Q: How can a small protein grip a site where a strand's backbone, greasy side chains and charged groups lie side by side? The target is an acyl-CoA thioesterase from Bacteroidota.

Target sequence: MKIGANNMRHLSTKMCMTRDIGVHGNLFGGSLISWLDEVAATWSCDLCRNPNMVTVKINEMVFQRPVKVGNQVSIYGKVKDVGNSSITLYIEAKTKNFYSGEEELVCSTIFIFVRIGDNGKATNINPDVKENLMTLI

Starting binder: SPEPDRVRLDLEITAAKNENGKDVYRYHAVFEIERDGKTEEVVVIRDVDTPLTPEVVAETLGEIWREAIN

This is the structural model for those sequences.
Amino acid sequence: MKIGANNMRHLSTKMCMTRDIGVHGNLFGGSLISWLDEVAATWSCDLCRNPNMVTVKINEMVFQRPVKVGNQVSIYGKVKDVGNSSITLYIEAKTKNFYSGEEELVCSTIFIFVRIGDNGKATNINPDVKENLMTLI
Amino acid sequence: SPEPDRVRLDLEITAAKNENGKDVYRYHAVFEIERDGKTEEVVVIRDVDTPLTPEVVAETLGEIWREAIN
């Protein structure tokens, strides 16, 4: 198990494959967004003890480093905030430098997920779960 | 067009009604795109009448990226 920089939790590692590249031969930004949303959504469900968490906002998603076929992308996260019906996650995607073994930042972002109830509207996260999540901020 | 040096995205998904009064999820995406030392802002607004799931969000984001960047 590996803890990322700034007490980030490692969530997943993906391989950039030929199906994931865009017209310039680099990892397509849409593919990277999809990976980050899937991983963050899954983690939000685990954290909130509820399978009905949906994306409502992505803030400050910054892409700053290309990724080539065969490069690994490791995804890390930490809890930034929790509201009555929402959770805010900070997510980083990093790739490994082949020569040094050190990770380099590809993308960072903030995701906000909301619990949706049976009526399709925002529903409070269990208060005891929320209180425990507050200790992670 | 050349590969951007840097991209920043801000996205909000809200419940809305379209022109016909039908319920939709409105994706409002603002891209700041840096190419060759210049920055451009691109706004993409996309209405989707499918319920929000990770799969639908992922597909929609891919389409929005393609429209804004390519």

A: It must replace displaced water with well-matched contacts. This binder pairs its first strand with a target strand and lays a helix alongside. All structures and binding outcomes here are computed, not measured. Each mutant is compared with the template, the best design so far. Substituted residues belong to the binder, and the partners they touch to the target.

Q: Arg6 rests on Val62, Glu12 grazes Val56 and Lys57, and Leu52 touches Val54. Assess whether Arg6 to Gln, Glu12 to Asp and Leu52 to Glu damage binding.

A: They don't; predicted binding is stable. Asp12 forms a salt bridge with Lys57 and Glu52 hydrogen-bonds to Thr55's backbone, but binder Leu9 loses a backbone bond, perhaps offsetting these gains.

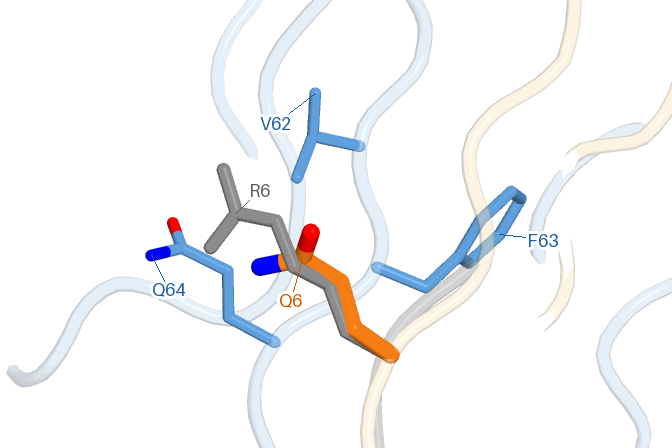
Arg6 to Gln near target Val62, Phe63 and Gln64, with the old side chain gray, the new orange and the target blue. Here and below, any dashes link polar atoms that lie close in one sampled model; the description keeps to bonds found in a majority of the models.

Q: Glu3 touches His24 and hydrogen-bonds to Asn26, Leu9 lies against Met61, and Ile13 against Val56. Is the mutant with Glu3 to Ala, Leu9 to Gln and Ile13 to Leu predicted to bind more strongly?

A: No, it appears far weaker. The strands stay paired, but Ala3 cannot bond to Asn26 and polar Gln9 abandons greasy Met61. Either loss could matter.

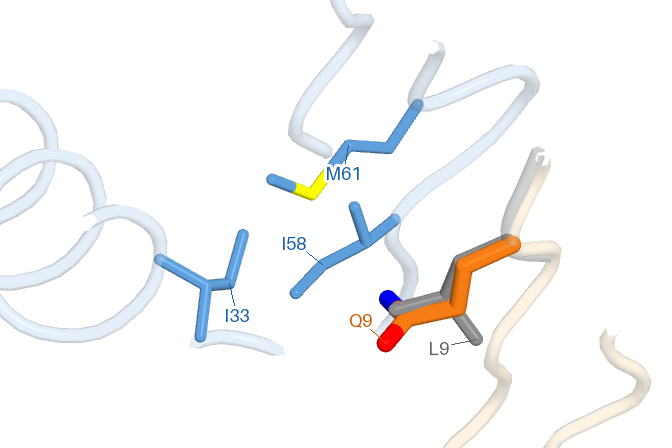
Leu9 to Gln near target Ile33, Ile58 and Met61.

Q: Arg8 meets Glu60 and Val62, Gly62 skims Phe28 and Gly30, and Trp65 covers Phe28, Gly29, Gly30, Ile33 and Phe63. Say whether Arg8 to Val, Gly62 to Arg and Trp65 to Tyr hurt or help.

A: They are predicted to help, and all three enter the template. Val8 keeps both partners, Arg62 reaches Gly30 and hydrogen-bonds to Ser31, and Tyr65 covers the same patch except Ile33. Glycines leave room for a flat ring to approach the backbone, though credit cannot be divided.

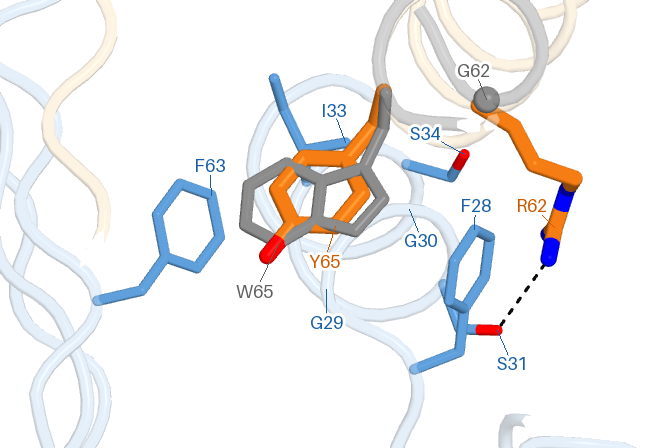
Trp65 to Tyr and Gly62 to Arg near target Phe28, Gly30, Ser31 and Phe63.

Q: Ser1 makes a backbone bond to His24, Leu52 touches Val54, and Arg62 bonds to Ser31. Do Ser1 to Met, Leu52 to Tyr and Arg62 to Ala weaken binding?

A: No, modelled binding looks unaffected. Met1 keeps the backbone bond, and Tyr52 adds a bond to Thr55's backbone, possibly compensating for the one Ala62 loses.

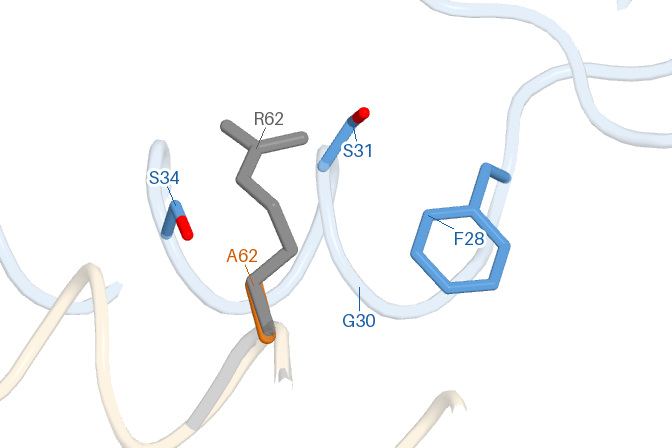
Arg62 to Ala near target Gly30 and Ser31.

Q: Leu11 sits against Ile58, Val57 against Asp37, and Tyr65 on the glycine patch. Assess whether Leu11 to Trp, Val57 to His and Tyr65 to Thr damage binding.

A: They do; predicted binding suffers severely, and no reliable arrangement emerges. Tryptophan may crowd Ile58, and threonine may be too small to cover the patch.

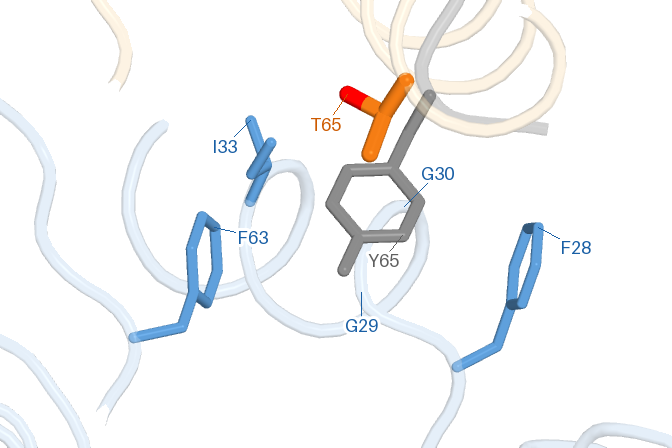
Tyr65 to Thr near target Phe28, Gly30 and Phe63.

Q: Asp5 brushes Phe63 and Gln64, Leu9 meets Met61, and Ile13 meets Thr55 and Val56. Should Asp5 to Phe, Leu9 to Lys and Ile13 to Ser give stronger predicted binding?

A: No, it appears much weaker, with no trustworthy placement. Two greasy strand residues turn polar, which probably undermines their fit against the target.

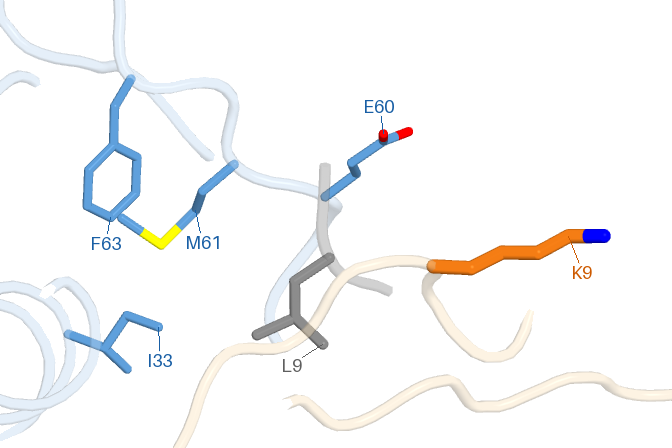
Leu9 to Lys near target Ile33, Met61 and Phe63.

Q: Val7 touches Phe63, Arg62 touches Gly30 and Ser31, and Arg66 touches Phe28. Say whether Val7 to Ala, Arg62 to Tyr and Arg66 to Tyr hurt or help.

A: Neither, by prediction. Ala7 still pairs with Phe63, and both tyrosines reach Phe28, perhaps making up for the missing Ser31 bond.

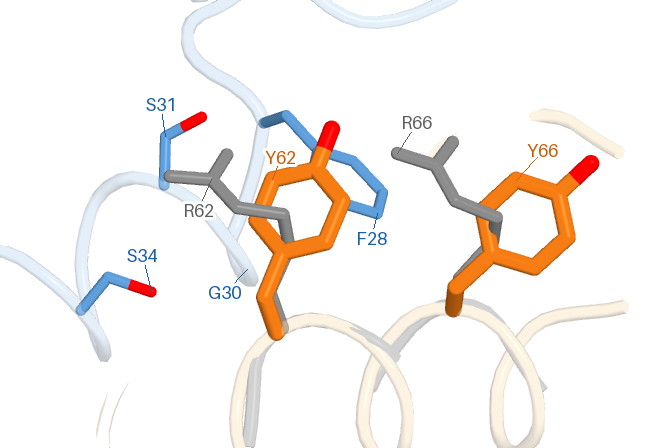
Arg62 to Tyr and Arg66 to Tyr near target Phe28, Gly30 and Ser31.

Q: Val7, Leu11 and Arg66 contact Phe63, Ile58 and Phe28, respectively. Do Val7 to Thr, Leu11 to Ile and Arg66 to Phe weaken binding?

A: Yes, in the prediction they do. All three keep their partners, so the contacts don't explain the decline.

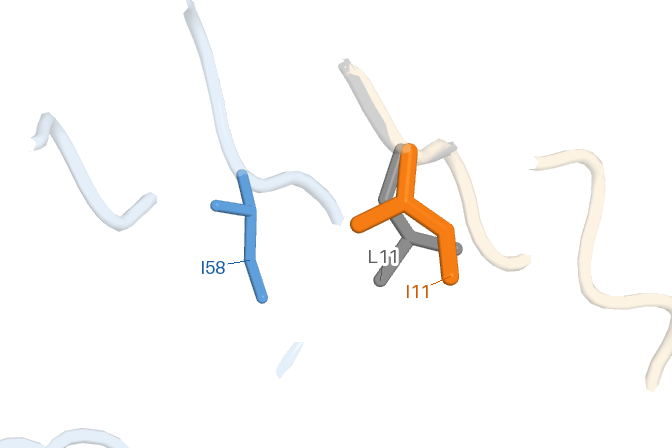
Leu11 to Ile beside target Ile58.

Q: Asp5 brushes Phe63 and Gln64, Asp10 bonds to Glu60's backbone, and Glu12 grazes Lys57. Assess whether Asp5 to Asn, Asp10 to Arg and Glu12 to Asp damage binding.

A: They don't; computed binding holds steady. Arg10 and Asp12 form salt bridges with Glu60 and Lys57, while binder Leu9 loses a backbone bond. Such charge pairs may gain little because water competes for them.

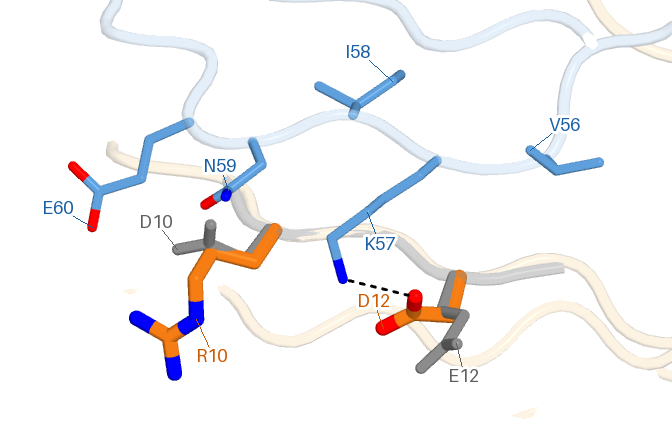
Asp10 to Arg and Glu12 to Asp near target Lys57 and Glu60.

Q: Val8 meets Glu60 and Val62, Asp10 bonds to Glu60, and Arg62 to Ser31. Is the mutant with Val8 to Thr, Asp10 to Asn and Arg62 to Ala predicted to bind more strongly?

A: No, it appears comparable. Asn10 preserves its bond, Thr8 makes lighter contact, and Ala62 touches only Gly30. The Ser31 bond seems dispensable.

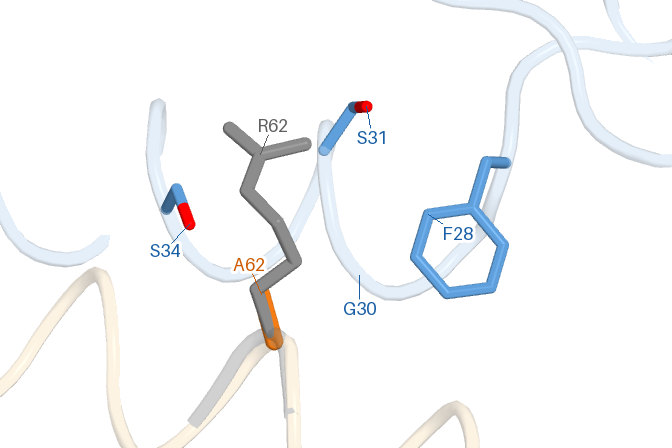
Arg62 to Ala near target Phe28, Gly30 and Ser31.

Q: Glu3 bonds to His24 and Asn26, Val57 touches Asp37, and Arg62 bonds to Ser31. Say whether Glu3 to Val, Val57 to Leu and Arg62 to Val hurt or help.

A: They are predicted to hurt badly. Val3 loses both bonds, Leu57 moves to Thr55, and Val62 keeps only Gly30. Since alanine is tolerated at 62, losing Ser31 is an unlikely explanation; position 3 is more suspect.

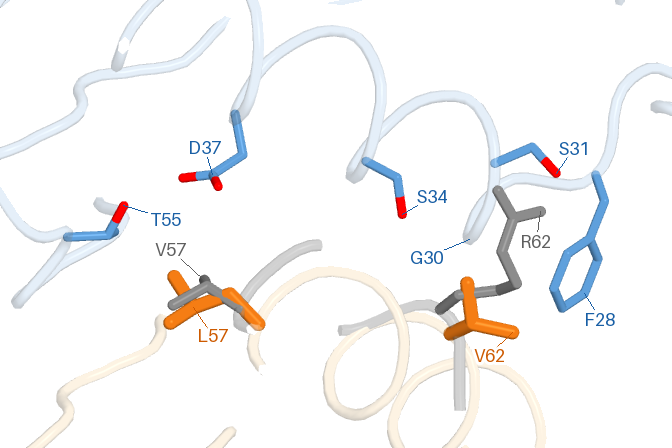
Arg62 to Val and Val57 to Leu near target Gly30, Asp37 and Thr55.

Q: Pro2 skims His24, Glu3 bonds to His24 and Asn26, and Leu9 pairs with Glu60 and Met61. Do Pro2 to Ile, Glu3 to Asp and Leu9 to Asn weaken binding?

A: Yes, sharply, according to the prediction. Asp3 keeps the Asn26 bond but loses the one to His24. Asn9 still touches Met61 but drops its bond to Glu60, and its amide probably suits those greasy surroundings poorly.

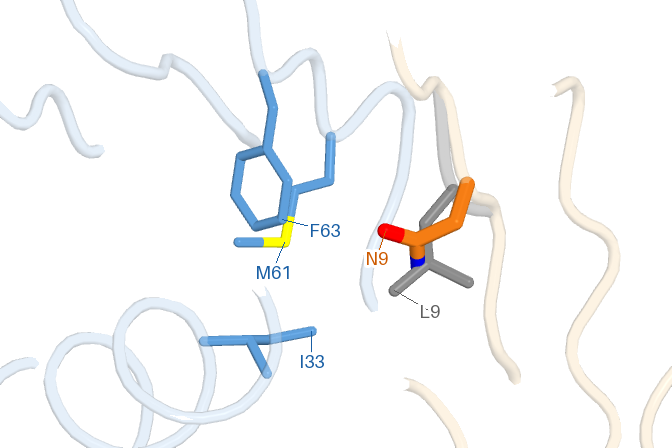
Leu9 to Asn near target Ile33, Met61 and Phe63.

Q: Leu9 lies against Met61, Asp10 bonds to Glu60, and Leu61 touches Ile33 and Asp37. Assess whether Leu9 to Asn, Asp10 to Ser and Leu61 to Glu damage binding.

A: They do; modelled binding falls steeply and the binder shifts. Asn9 loses side-chain contact with Met61, Ser10 loses its bond, and Glu61 brings negative charge near Asp37, likely repelling it.

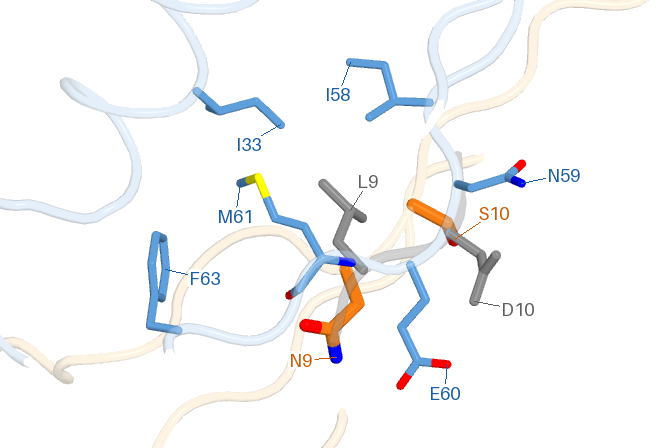
Leu9 to Asn and Asp10 to Ser near target Glu60 and Met61.

Q: Asp5 brushes Phe63 and Gln64, Val8 meets Glu60 and Val62, and Tyr65 covers the glycine patch. Should Asp5 to Phe, Val8 to Lys and Tyr65 to Phe give stronger predicted binding?

A: No, it appears far weaker, although the partners are unchanged and offer no explanation. The missing hydroxyl cannot be singled out, especially as tryptophan also lacks one.

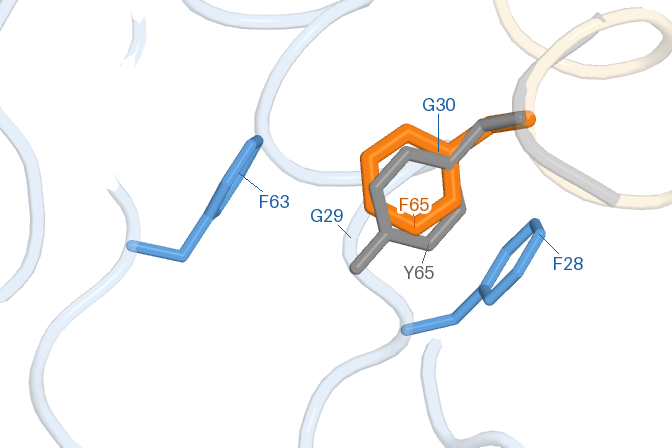
Tyr65 to Phe near target Phe28, Gly30 and Phe63.

Q: Asp10 bonds to Glu60, Leu11 touches Ile58, and Tyr65 spans Phe28 and Phe63. Say whether Asp10 to Thr, Leu11 to Glu and Tyr65 to Gln hurt or help.

A: They hurt greatly in the prediction, leaving no dependable arrangement. Placing a charge against Ile58 and removing the ring are both plausible causes.

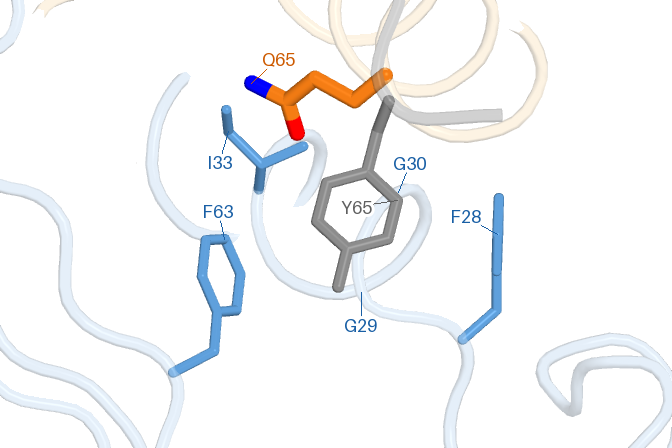
Tyr65 to Gln, superimposed on the template's pose, near target Phe28, Gly30 and Phe63.

Q: Glu12 grazes Lys57, Ile13 meets Thr55 and Val56, and Arg62 bonds to Ser31. Do Glu12 to Leu, Ile13 to Leu and Arg62 to Leu weaken binding?

A: Yes, they are expected to. Leu12 reaches Lys57 and Leu62 trades Ser31 for Phe28, while Leu13 loses Thr55. Isoleucine's branching near the backbone may suit this strand better.

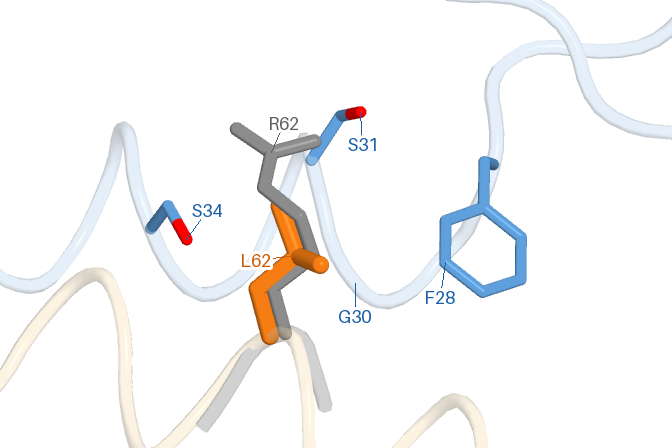
Arg62 to Leu near target Phe28, Gly30 and Ser31.

Q: Asp36 has no lasting partner, Leu52 touches Val54, and Ala58 meets Ser34 and Glu38. Assess whether Asp36 to Gln, Leu52 to Tyr and Ala58 to Ser damage binding.

A: They don't; predicted binding improves, and all three join the template. Gln36 makes no steady contact, Tyr52 bonds to Thr55's backbone, and Ser58's hydroxyl bonds to Ser34 and Glu38. Serine plausibly suits this polar spot, though its contribution isn't isolated.

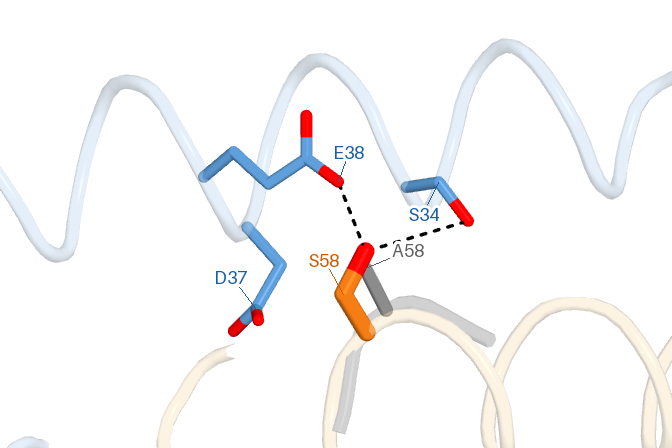
Ala58 to Ser near target Ser34, Asp37 and Glu38.

Q: Pro2 skims His24, Tyr52 meets Val54 and Thr55, and Tyr65 covers the glycine patch, now including Ile33. Is the mutant with Pro2 to His, Tyr52 to Asn and Tyr65 to Leu predicted to bind more strongly?

A: No, it appears much weaker. Asn52 hardly reaches its partners, and Leu65 loses Ile33 and Phe63, suggesting that the smaller side chains leave gaps.

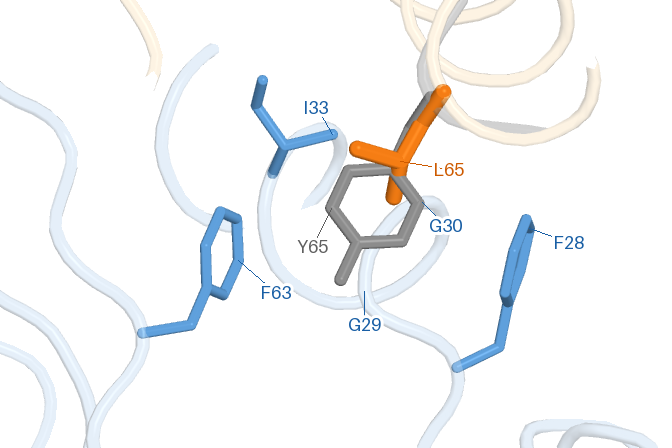
Tyr65 to Leu near target Phe28, Ile33 and Phe63.

Q: Ile13 meets Thr55 and Val56, Pro54 grazes Asp37 and Met53, and Tyr65 spans Phe28 and Phe63. Say whether Ile13 to Gln, Pro54 to Arg and Tyr65 to Lys hurt or help.

A: They are predicted to hurt severely. Gln13 loses Thr55, Arg54 reaches Ala41, and Lys65 retains only Gly30 and Ile33. A flexible, charged chain probably cannot replace a ring between two phenylalanines.

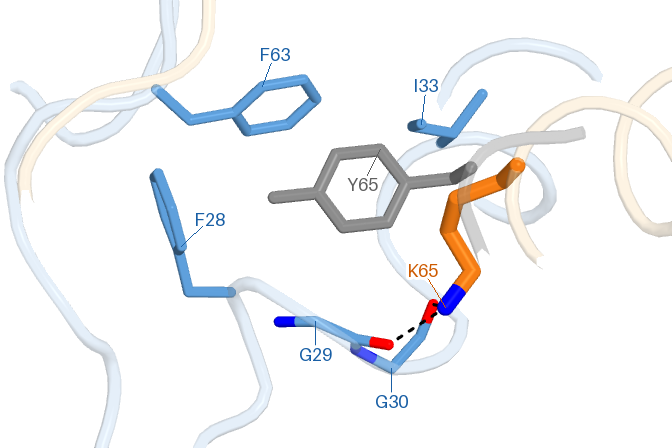
Tyr65 to Lys near target Phe28, Gly30, Ile33 and Phe63.

Q: Which design comes out best?

A: The template carrying Val8, Gln36, Tyr52, Ser58, Arg62 and Tyr65, which has a confidently modelled interface and is predicted to bind better than the start.

Final binder: SPEPDRVVLDLEITAAKNENGKDVYRYHAVFEIERQGKTEEVVVIRDVDTPYTPEVVSETLREIYREAIN

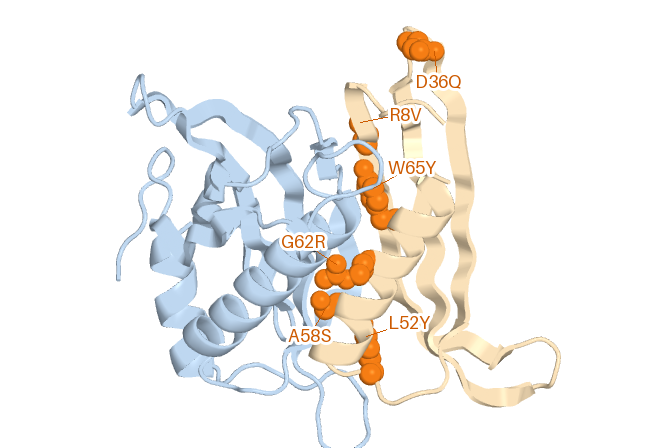
The final complex, with the target pale blue, the binder pale orange and side chains differing from the start as orange spheres.

Q: What does this target want from a binder?

A: Substitutions come in groups, so individual preferences are inferences. The predictions favor a strand paired along target Val56 to Phe63, with greasy binder Leu9, Leu11 and Ile13 against it and Glu3 reaching target His24 and Asn26. On the binder's helix they favor Tyr65 over the glycine patch, nonpolar Leu61 against target Ile33, and small, polar Ser58 beside target Ser34 and Glu38. Binder Tyr52 adds a bond to the target's backbone, while position 62 accepts several side chains.

Extra salt bridges bring no predicted gain. The predictions argue against polar residues at binder positions 9, 11 and 13, shortening Glu3, placing negative charge near target Asp37, and giving up the aromatic ring at 65, although a ring alone is no guarantee.